Student: The target is an S24 family peptidase from Arcobacteraceae, possibly just one domain of it. Which site does the 80-residue minibinder cover?

Target: MYKLVNTKPINNPDYKPLKLSIKDLEREIKEKYEKKNYFDWYTVLDYEMEPEILFGQKVRVFKDNYIFTEKDIYLVVTPDGVLVRRLKIIDETVFLICTNKSCNNEKYLVDDINIIGKVSV

Starting binder: MDRELARRIYEIAKHASEEERERGADIALQLLKEAERQGASEEEKLALMIMIVAINNVNGPLEALEATVRRMERRERERQ

A model of the two together, with the target as the first chain:
């Protein structure tokens, strides 16, 4: 574990440490871009919504001004982490529905989850 | 140990602006894609994913980040 965190990729001799200063990079970008019409983004790091949402895909998250429907995709906080799923609510249970047929749907009590917002692809 | 990496990146990212965090996540994702092309180990790739997850979760409680990391580690083991 220690070696993985503290070493650059073994097979990339031209690698430059681009992450050394998140603040420096952001400063340059901020000076060039306006924040008008800014939306929240989220980078998906699993395969559970494939092929609809791909690993590494950035999605927009709209925190307000939506009506809940079972057809839409949501970013949700659960006891097992933050997940991107369709939601089906039956009584006090919320089923988290995967697009990827190789993945199992999960369930939680309604009181155990919090919807962050509606995902737009 | 992976929890410690996540916590460290979370603390750094918490003081960054939203745009700085977006750029950082983009860079980490670029590094992850390059690591994949270079045949990096699953452990090296997991570390890069943890950096992205930590940045993704700066607006949430640390416990949610830690749960997400544990879930990612479990899913990676099951994949192998």
């Amino acid at each position: 574990m220690y070696k993985l965190v503290n070493t650059k990729p073994i097979n990339n001799p031209d690698y430059k440490p681009l992450k050394l200063s998140i603040k420096d990079l952001e400063r340059e970008i901020k000076e060039k871009y306006e924040k008008k019409n800014y939306f929240d983004w989220y980078t998906v790091l699993d395969y559970e919504m494939e092929p609809e949402i791909l690993f590494g895909q950035k999605v927009r998250v709209f925190k307000d001004n939506y009506i809940f429907t079972e057809k839409d995709i949501y970013l949700v906080v659960t006891p097992d982490g933050v997940l991107v799923r369709r939601l089906k609510i039956i009584d006090e249970t919320v089923f988290l529905i995967c697009t990827n047929k190789s993945c199992n749907n999960e369930k939680y009590l309604v009181d155990d989850i919090n919807i962050i917002g509606k995902v737009s692809v | 140990m992976d929890r410690e990496l996540a916590r460290r990146i979370y603390e750094i990212a918490k003081h960054a602006s939203e745009e700085e965090r977006e750029r950082g996540a983009d860079i980490a994702l670029q590094l992850l894609k390059e690591a994949e092309r270079q045949g990096a180990s699953e452990e090296e790739k997991l570390a890069l994913m943890i950096m992205i997850v930590a940045i993704n979760n700066v607006n949430g409680p640390l416990e949610a980040l830690e749960a997400t990391v544990r879930r990612m580690e479990r899913r990676e083991r099951e994949r192998q």

Tutor: Its helices 2, 3 and 4 lie across target strands and loops, including Trp41 to Thr43, hydrophobic Leu45, Phe55 and Val82, and charged Glu48, Lys58 and Glu106. All structures and outcomes here are computed predictions, with no binding measured.

Student: If a mutant with I12E, S17T and I27R were built, would it beat the starting binder?

Tutor: Most likely, yes, so it becomes the parent sequence. These positions, in helix 1, a loop and helix 2, make no lasting target contact before or after. The binder shifts and its Ala67 leaves target Asp80, but the contacts don't explain the gain.

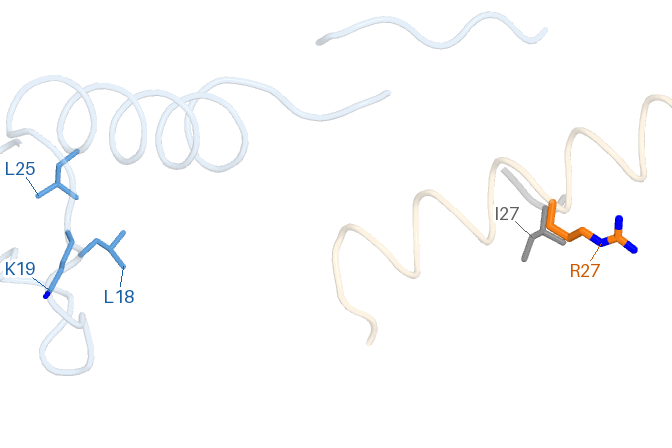
I27R with target Leu18, Lys19 and Leu25; the old side chain is gray, the new one orange and target residues blue. In every panel, a dashed line is a polar contact in that particular model; only those that persist from model to model count as bonds in the text.

Student: Could M49V weaken the interaction?

Tutor: Yes, it likely weakens it greatly. Binder Met49, in helix 3, rests against target Phe55, whereas the valine mutant has no reliable placement. A short, branched side chain may be unable to reach that ring.

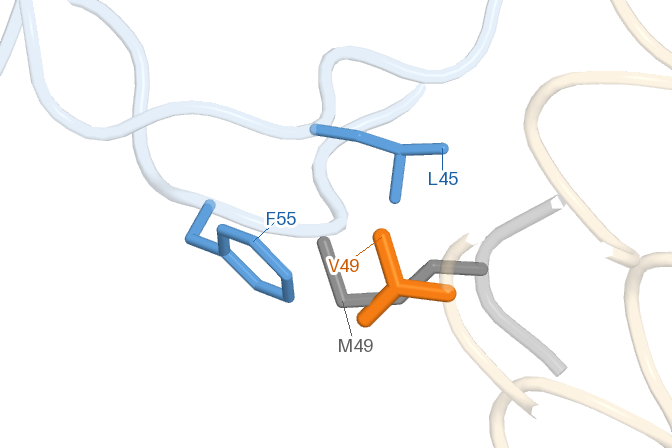
M49V with target Leu45 and Phe55.

Student: Do N56E and E76A together improve, impair or maintain binding?

Tutor: They likely improve it greatly, and both are kept. In helix 3, Glu56 retains asparagine's packing against target Tyr42 and Thr43 and its hydrogen bond to the Thr43 backbone, adding another to that threonine's side chain. Position 76, in helix 4, has no stable contact either way. The binder shifts: its Met72 meets target Leu45, while its Glu22 leaves target Trp41 and Lys58, and its Leu29 leaves target Gly56. The extra hydrogen bond plausibly helps, though neither replacement is tested alone.

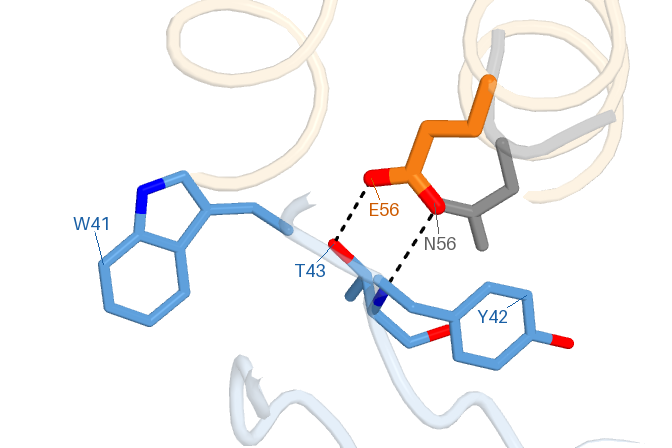
N56E with target Trp41, Tyr42 and Thr43.

Student: Does L31R favour or disfavour binding?

Tutor: It is predicted to do neither, so the parent sequence stays. Some contacts rearrange elsewhere, but neither leucine nor arginine at this helix 2 position engages the target steadily.

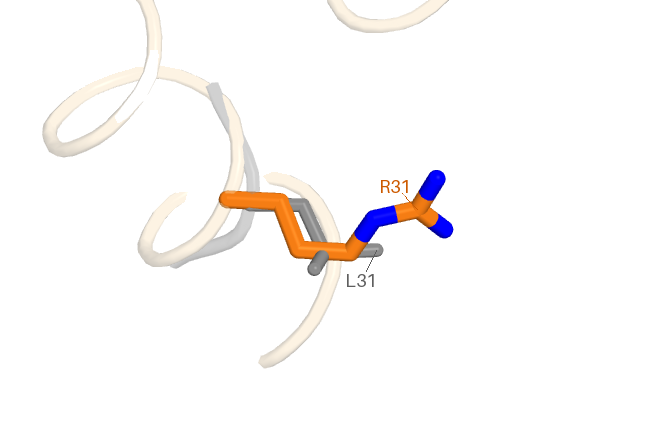
L31R, with no target residue near enough to draw.

Student: Would a mutant carrying E56R, T68Y and R71K outdo the parent sequence?

Tutor: Probably not; it should fall far short. In the parent sequence, Glu56 hydrogen-bonds to target Thr43. On helix 4, binder Thr68 bonds to the target's Val82 backbone, and binder Arg71 forms salt bridges with target Glu48 and Glu106. The mutant cannot be placed with confidence, perhaps because several polar anchors change at once.

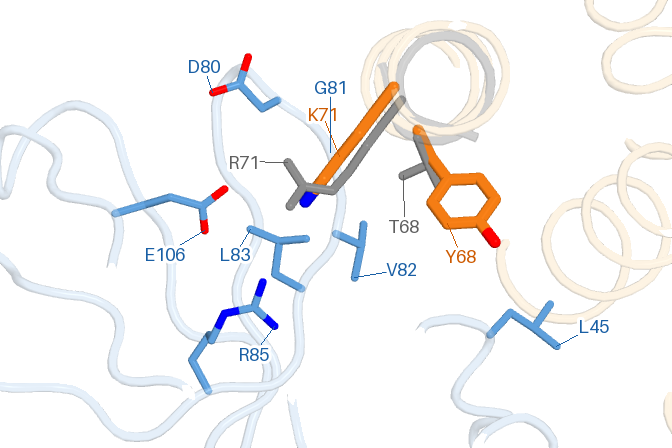
R71K and T68Y laid onto the earlier pose, with target Asp80, Val82, Leu83 and Glu106.

Student: Could A67T with T68Y weaken the interaction?

Tutor: Yes, a large loss is expected. These helix 4 residues sit close to the target, Ala67 against its Asp80 and Thr68 bonded to its Val82 backbone. No convincing complex emerges after the replacements. Both T68Y mutants fare badly, suggesting that tyrosine is too bulky, although neither isolates it.

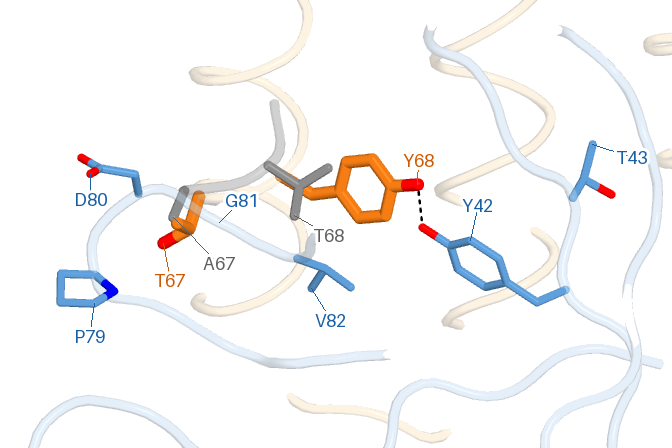
T68Y and A67T with target Pro79, Asp80, Gly81 and Val82.

Student: What is your estimate for D26E with M49R?

Tutor: They likely impair binding. Glu26, in helix 2, preserves aspartate's salt bridge to target Lys58. Arg49 trades methionine's packing against target Leu45 and Phe55 for a hydrogen bond to the Leu45 backbone, and other contacts rearrange. A charge may suit this hydrophobic patch poorly, but D26E could contribute.

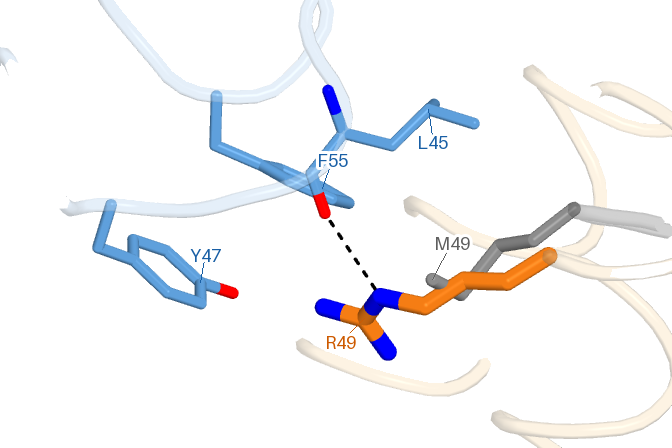
M49R with target Leu45, Tyr47 and Phe55.

Student: Is N57L favourable or unfavourable for binding?

Tutor: It is predicted to be favourable, and it joins the parent sequence. Asn57, in helix 3, has no consistent target partner, while leucine settles against target Val82. That hydrophobic contact seems to outweigh binder Ile52 parting from target Thr43.

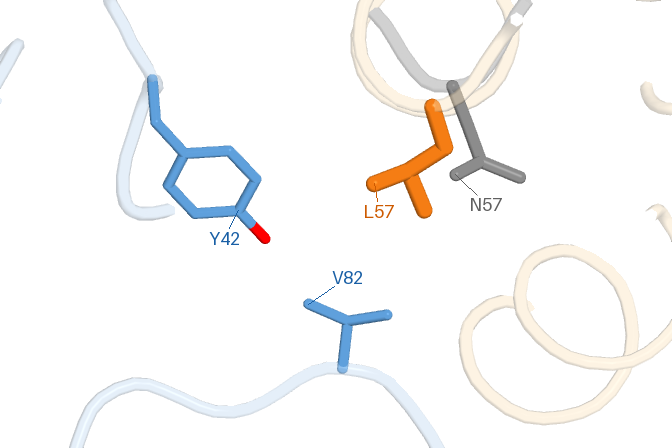
N57L with target Tyr42 and Val82.

Student: Suppose L29W and M49F were combined. Would that beat the parent sequence?

Tutor: Probably not; it should be far worse. Binder Leu29, in helix 2, lies against target Thr43 and Lys58, and binder Met49 against target Leu45 and Phe55. With both aromatic replacements, the binding arrangement is uncertain. Rigid rings may not fit where slimmer chains do, but either could be responsible.

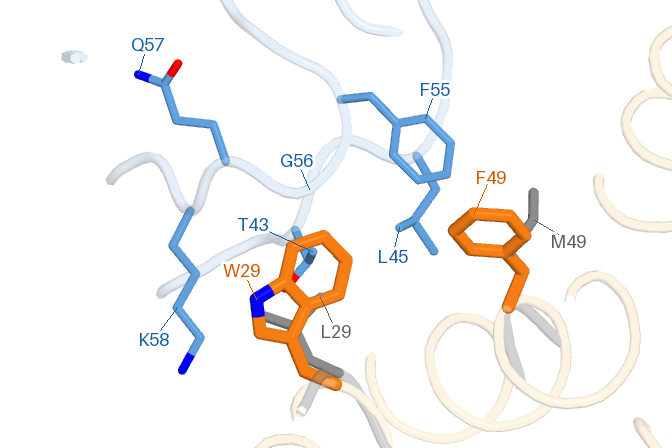
L29W and M49F laid onto the earlier pose, with target Thr43, Leu45, Phe55 and Lys58.

Student: Might L29V with R79K weaken the interaction?

Tutor: Yes, that is likely. Val29 still touches target Thr43 but loses Lys58. In helix 4, Arg79 leans on target Tyr47, which lysine only grazes. Binder Ala67 also loses target Asp80. Reduced reach at either replaced position could account for this.

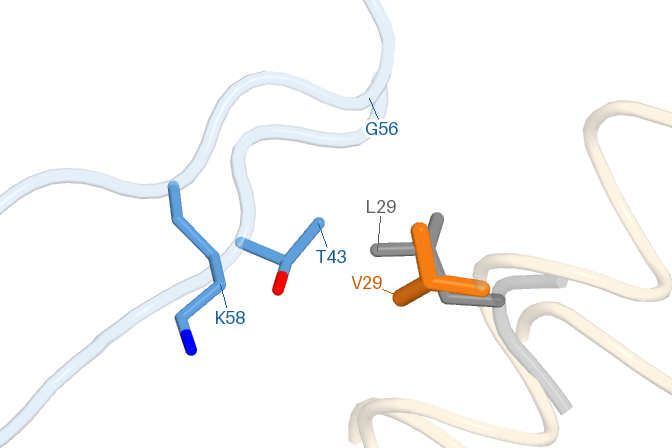
L29V with target Thr43, Gly56 and Lys58.

Student: Would L57V improve, impair or maintain binding?

Tutor: It likely impairs it severely. Binder Leu57 nestles against target Val82, while valine, one carbon shorter, scarcely reaches it. Being hydrophobic is apparently insufficient here without leucine's length and shape.

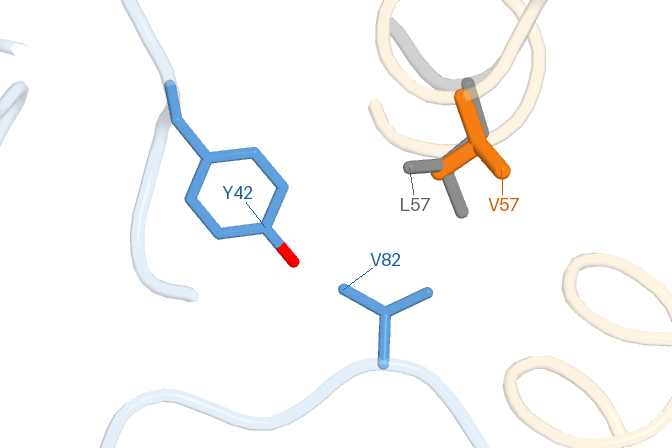
L57V with target Tyr42 and Val82.

Student: Do D2N and Q38E favour or disfavour binding?

Tutor: Neither, by the prediction, and they are not kept. These positions, in helices 1 and 2, have no regular target contact in either form. Binder Ile52 regains target Thr43 without evident benefit.

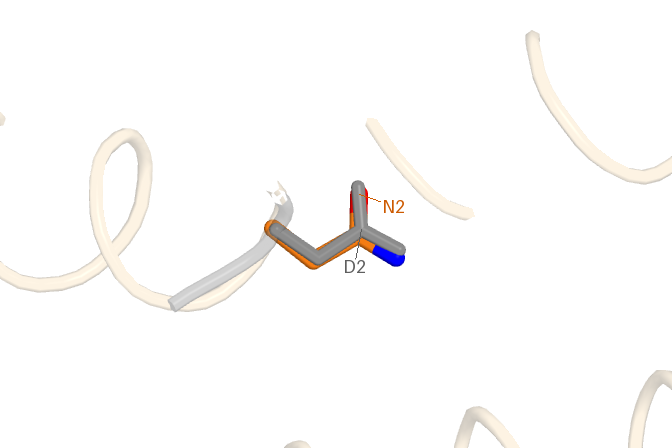
D2N, with no target residue near enough to draw.

Student: If R75E were built, would it beat the parent sequence?

Tutor: Probably not; they should be about even, so arginine stays. Arg75, in helix 4, forms salt bridges with target Glu48 and Glu106. Glutamate loses both and puts a negative charge near Glu48. The contacts don't explain why this is tolerated.

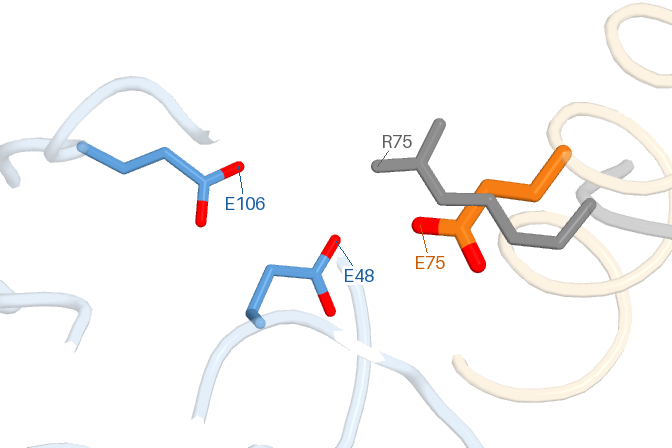
R75E with target Glu48 and Glu106.

Student: Could E56I, M72L and A76L together weaken the interaction?

Tutor: Yes, probably by a wide margin. Ile56 lies against target Trp41, Tyr42 and Thr43 but lacks both of glutamate's hydrogen bonds. In helix 4, Leu72 hardly meets target Leu45, methionine's packing partner, and position 76 still has no firm contact. The binder also shifts. Losing the hydrogen bonds is a plausible cause, though inseparable from the other changes.

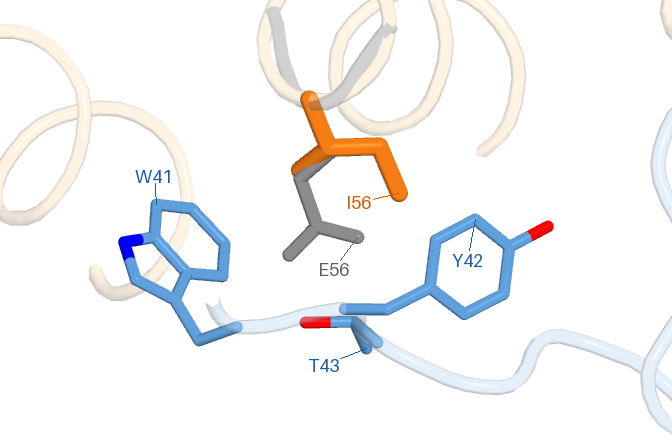
E56I with target Trp41, Tyr42 and Thr43, the old binder laid onto the new pose.

Student: What effect would you estimate for K33R?

Tutor: It likely maintains binding, and the parent sequence stands. Lys33, in helix 2, only brushes target Gly56, whereas arginine hydrogen-bonds to its backbone. Competition from water may leave that bond little net value.

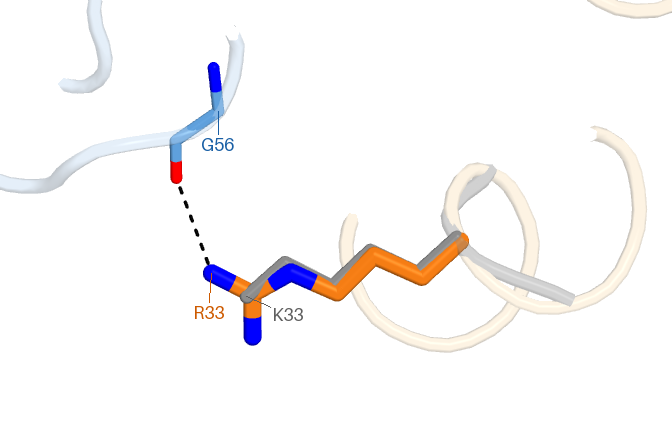
K33R with target Gly56.

Student: Does R71N favour or disfavour binding?

Tutor: It is expected to disfavour it. Binder Arg71 pairs with target Glu48 and Glu106 and lies against Leu83, despite the target's positive Arg85 nearby. Asparagine instead touches target Asp80 and bonds to its backbone, while binder Ala67, Met72 and Arg79 lose their packing. A long, positive side chain seems to hold helix 4 better.

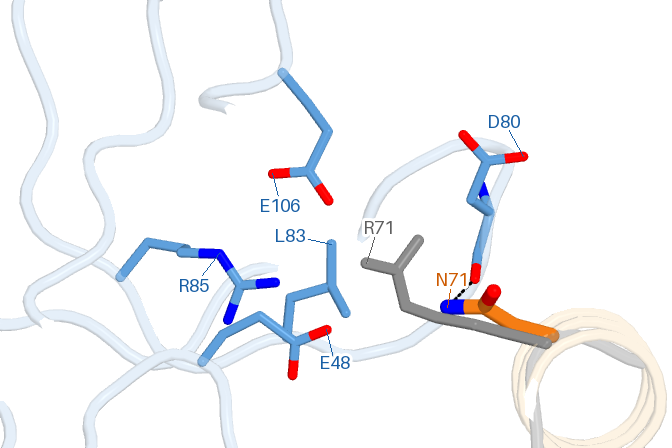
R71N with target Glu48, Asp80, Leu83, Arg85 and Glu106.

Student: Which design comes out best overall?

Tutor: The one carrying I12E, S17T, I27R, N56E, N57L and E76A. It is predicted to bind far better than the start, with a confidently modelled interface.

Final binder: MDRELARRIYEEAKHATEEERERGADRALQLLKEAERQGASEEEKLALMIMIVAIELVNGPLEALEATVRRMERRARERQ

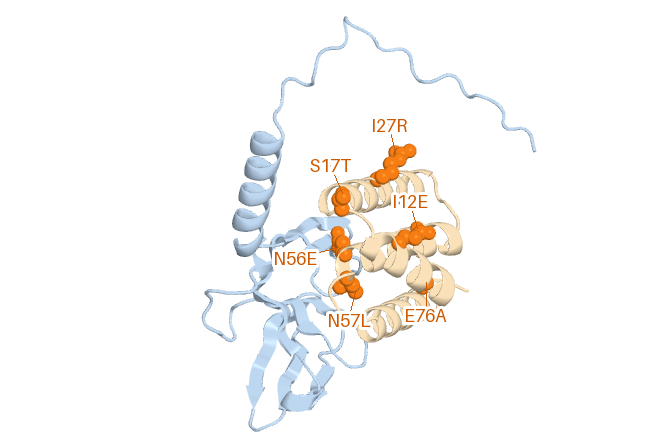
The final complex, target pale blue and binder pale orange, with side chains that differ from the start as orange spheres.

Student: So what does this target want from a binder?

Tutor: The predictions favour three features most clearly, each supported by a single replacement: flexible, hydrophobic Met49 against target Leu45 and Phe55; Leu57, long enough to reach target Val82; and positive Arg71 beside target Glu48 and Glu106.

Combined replacements suggest, less firmly, a hydrogen-bonding Glu56 for target Thr43, a compact Thr68 for the target's Val82 backbone, and Leu29 spanning target Thr43 and Lys58. The binder's Arg75 salt bridges appear dispensable, and an added bond from its position 33 brings no evident gain.

The predictions argue against shortening binder positions 49, 57 or 71. More tentatively, they disfavour aromatic bulk at 29, 49 or 68, a charge at 49, and giving up the hydrogen bonds at 56.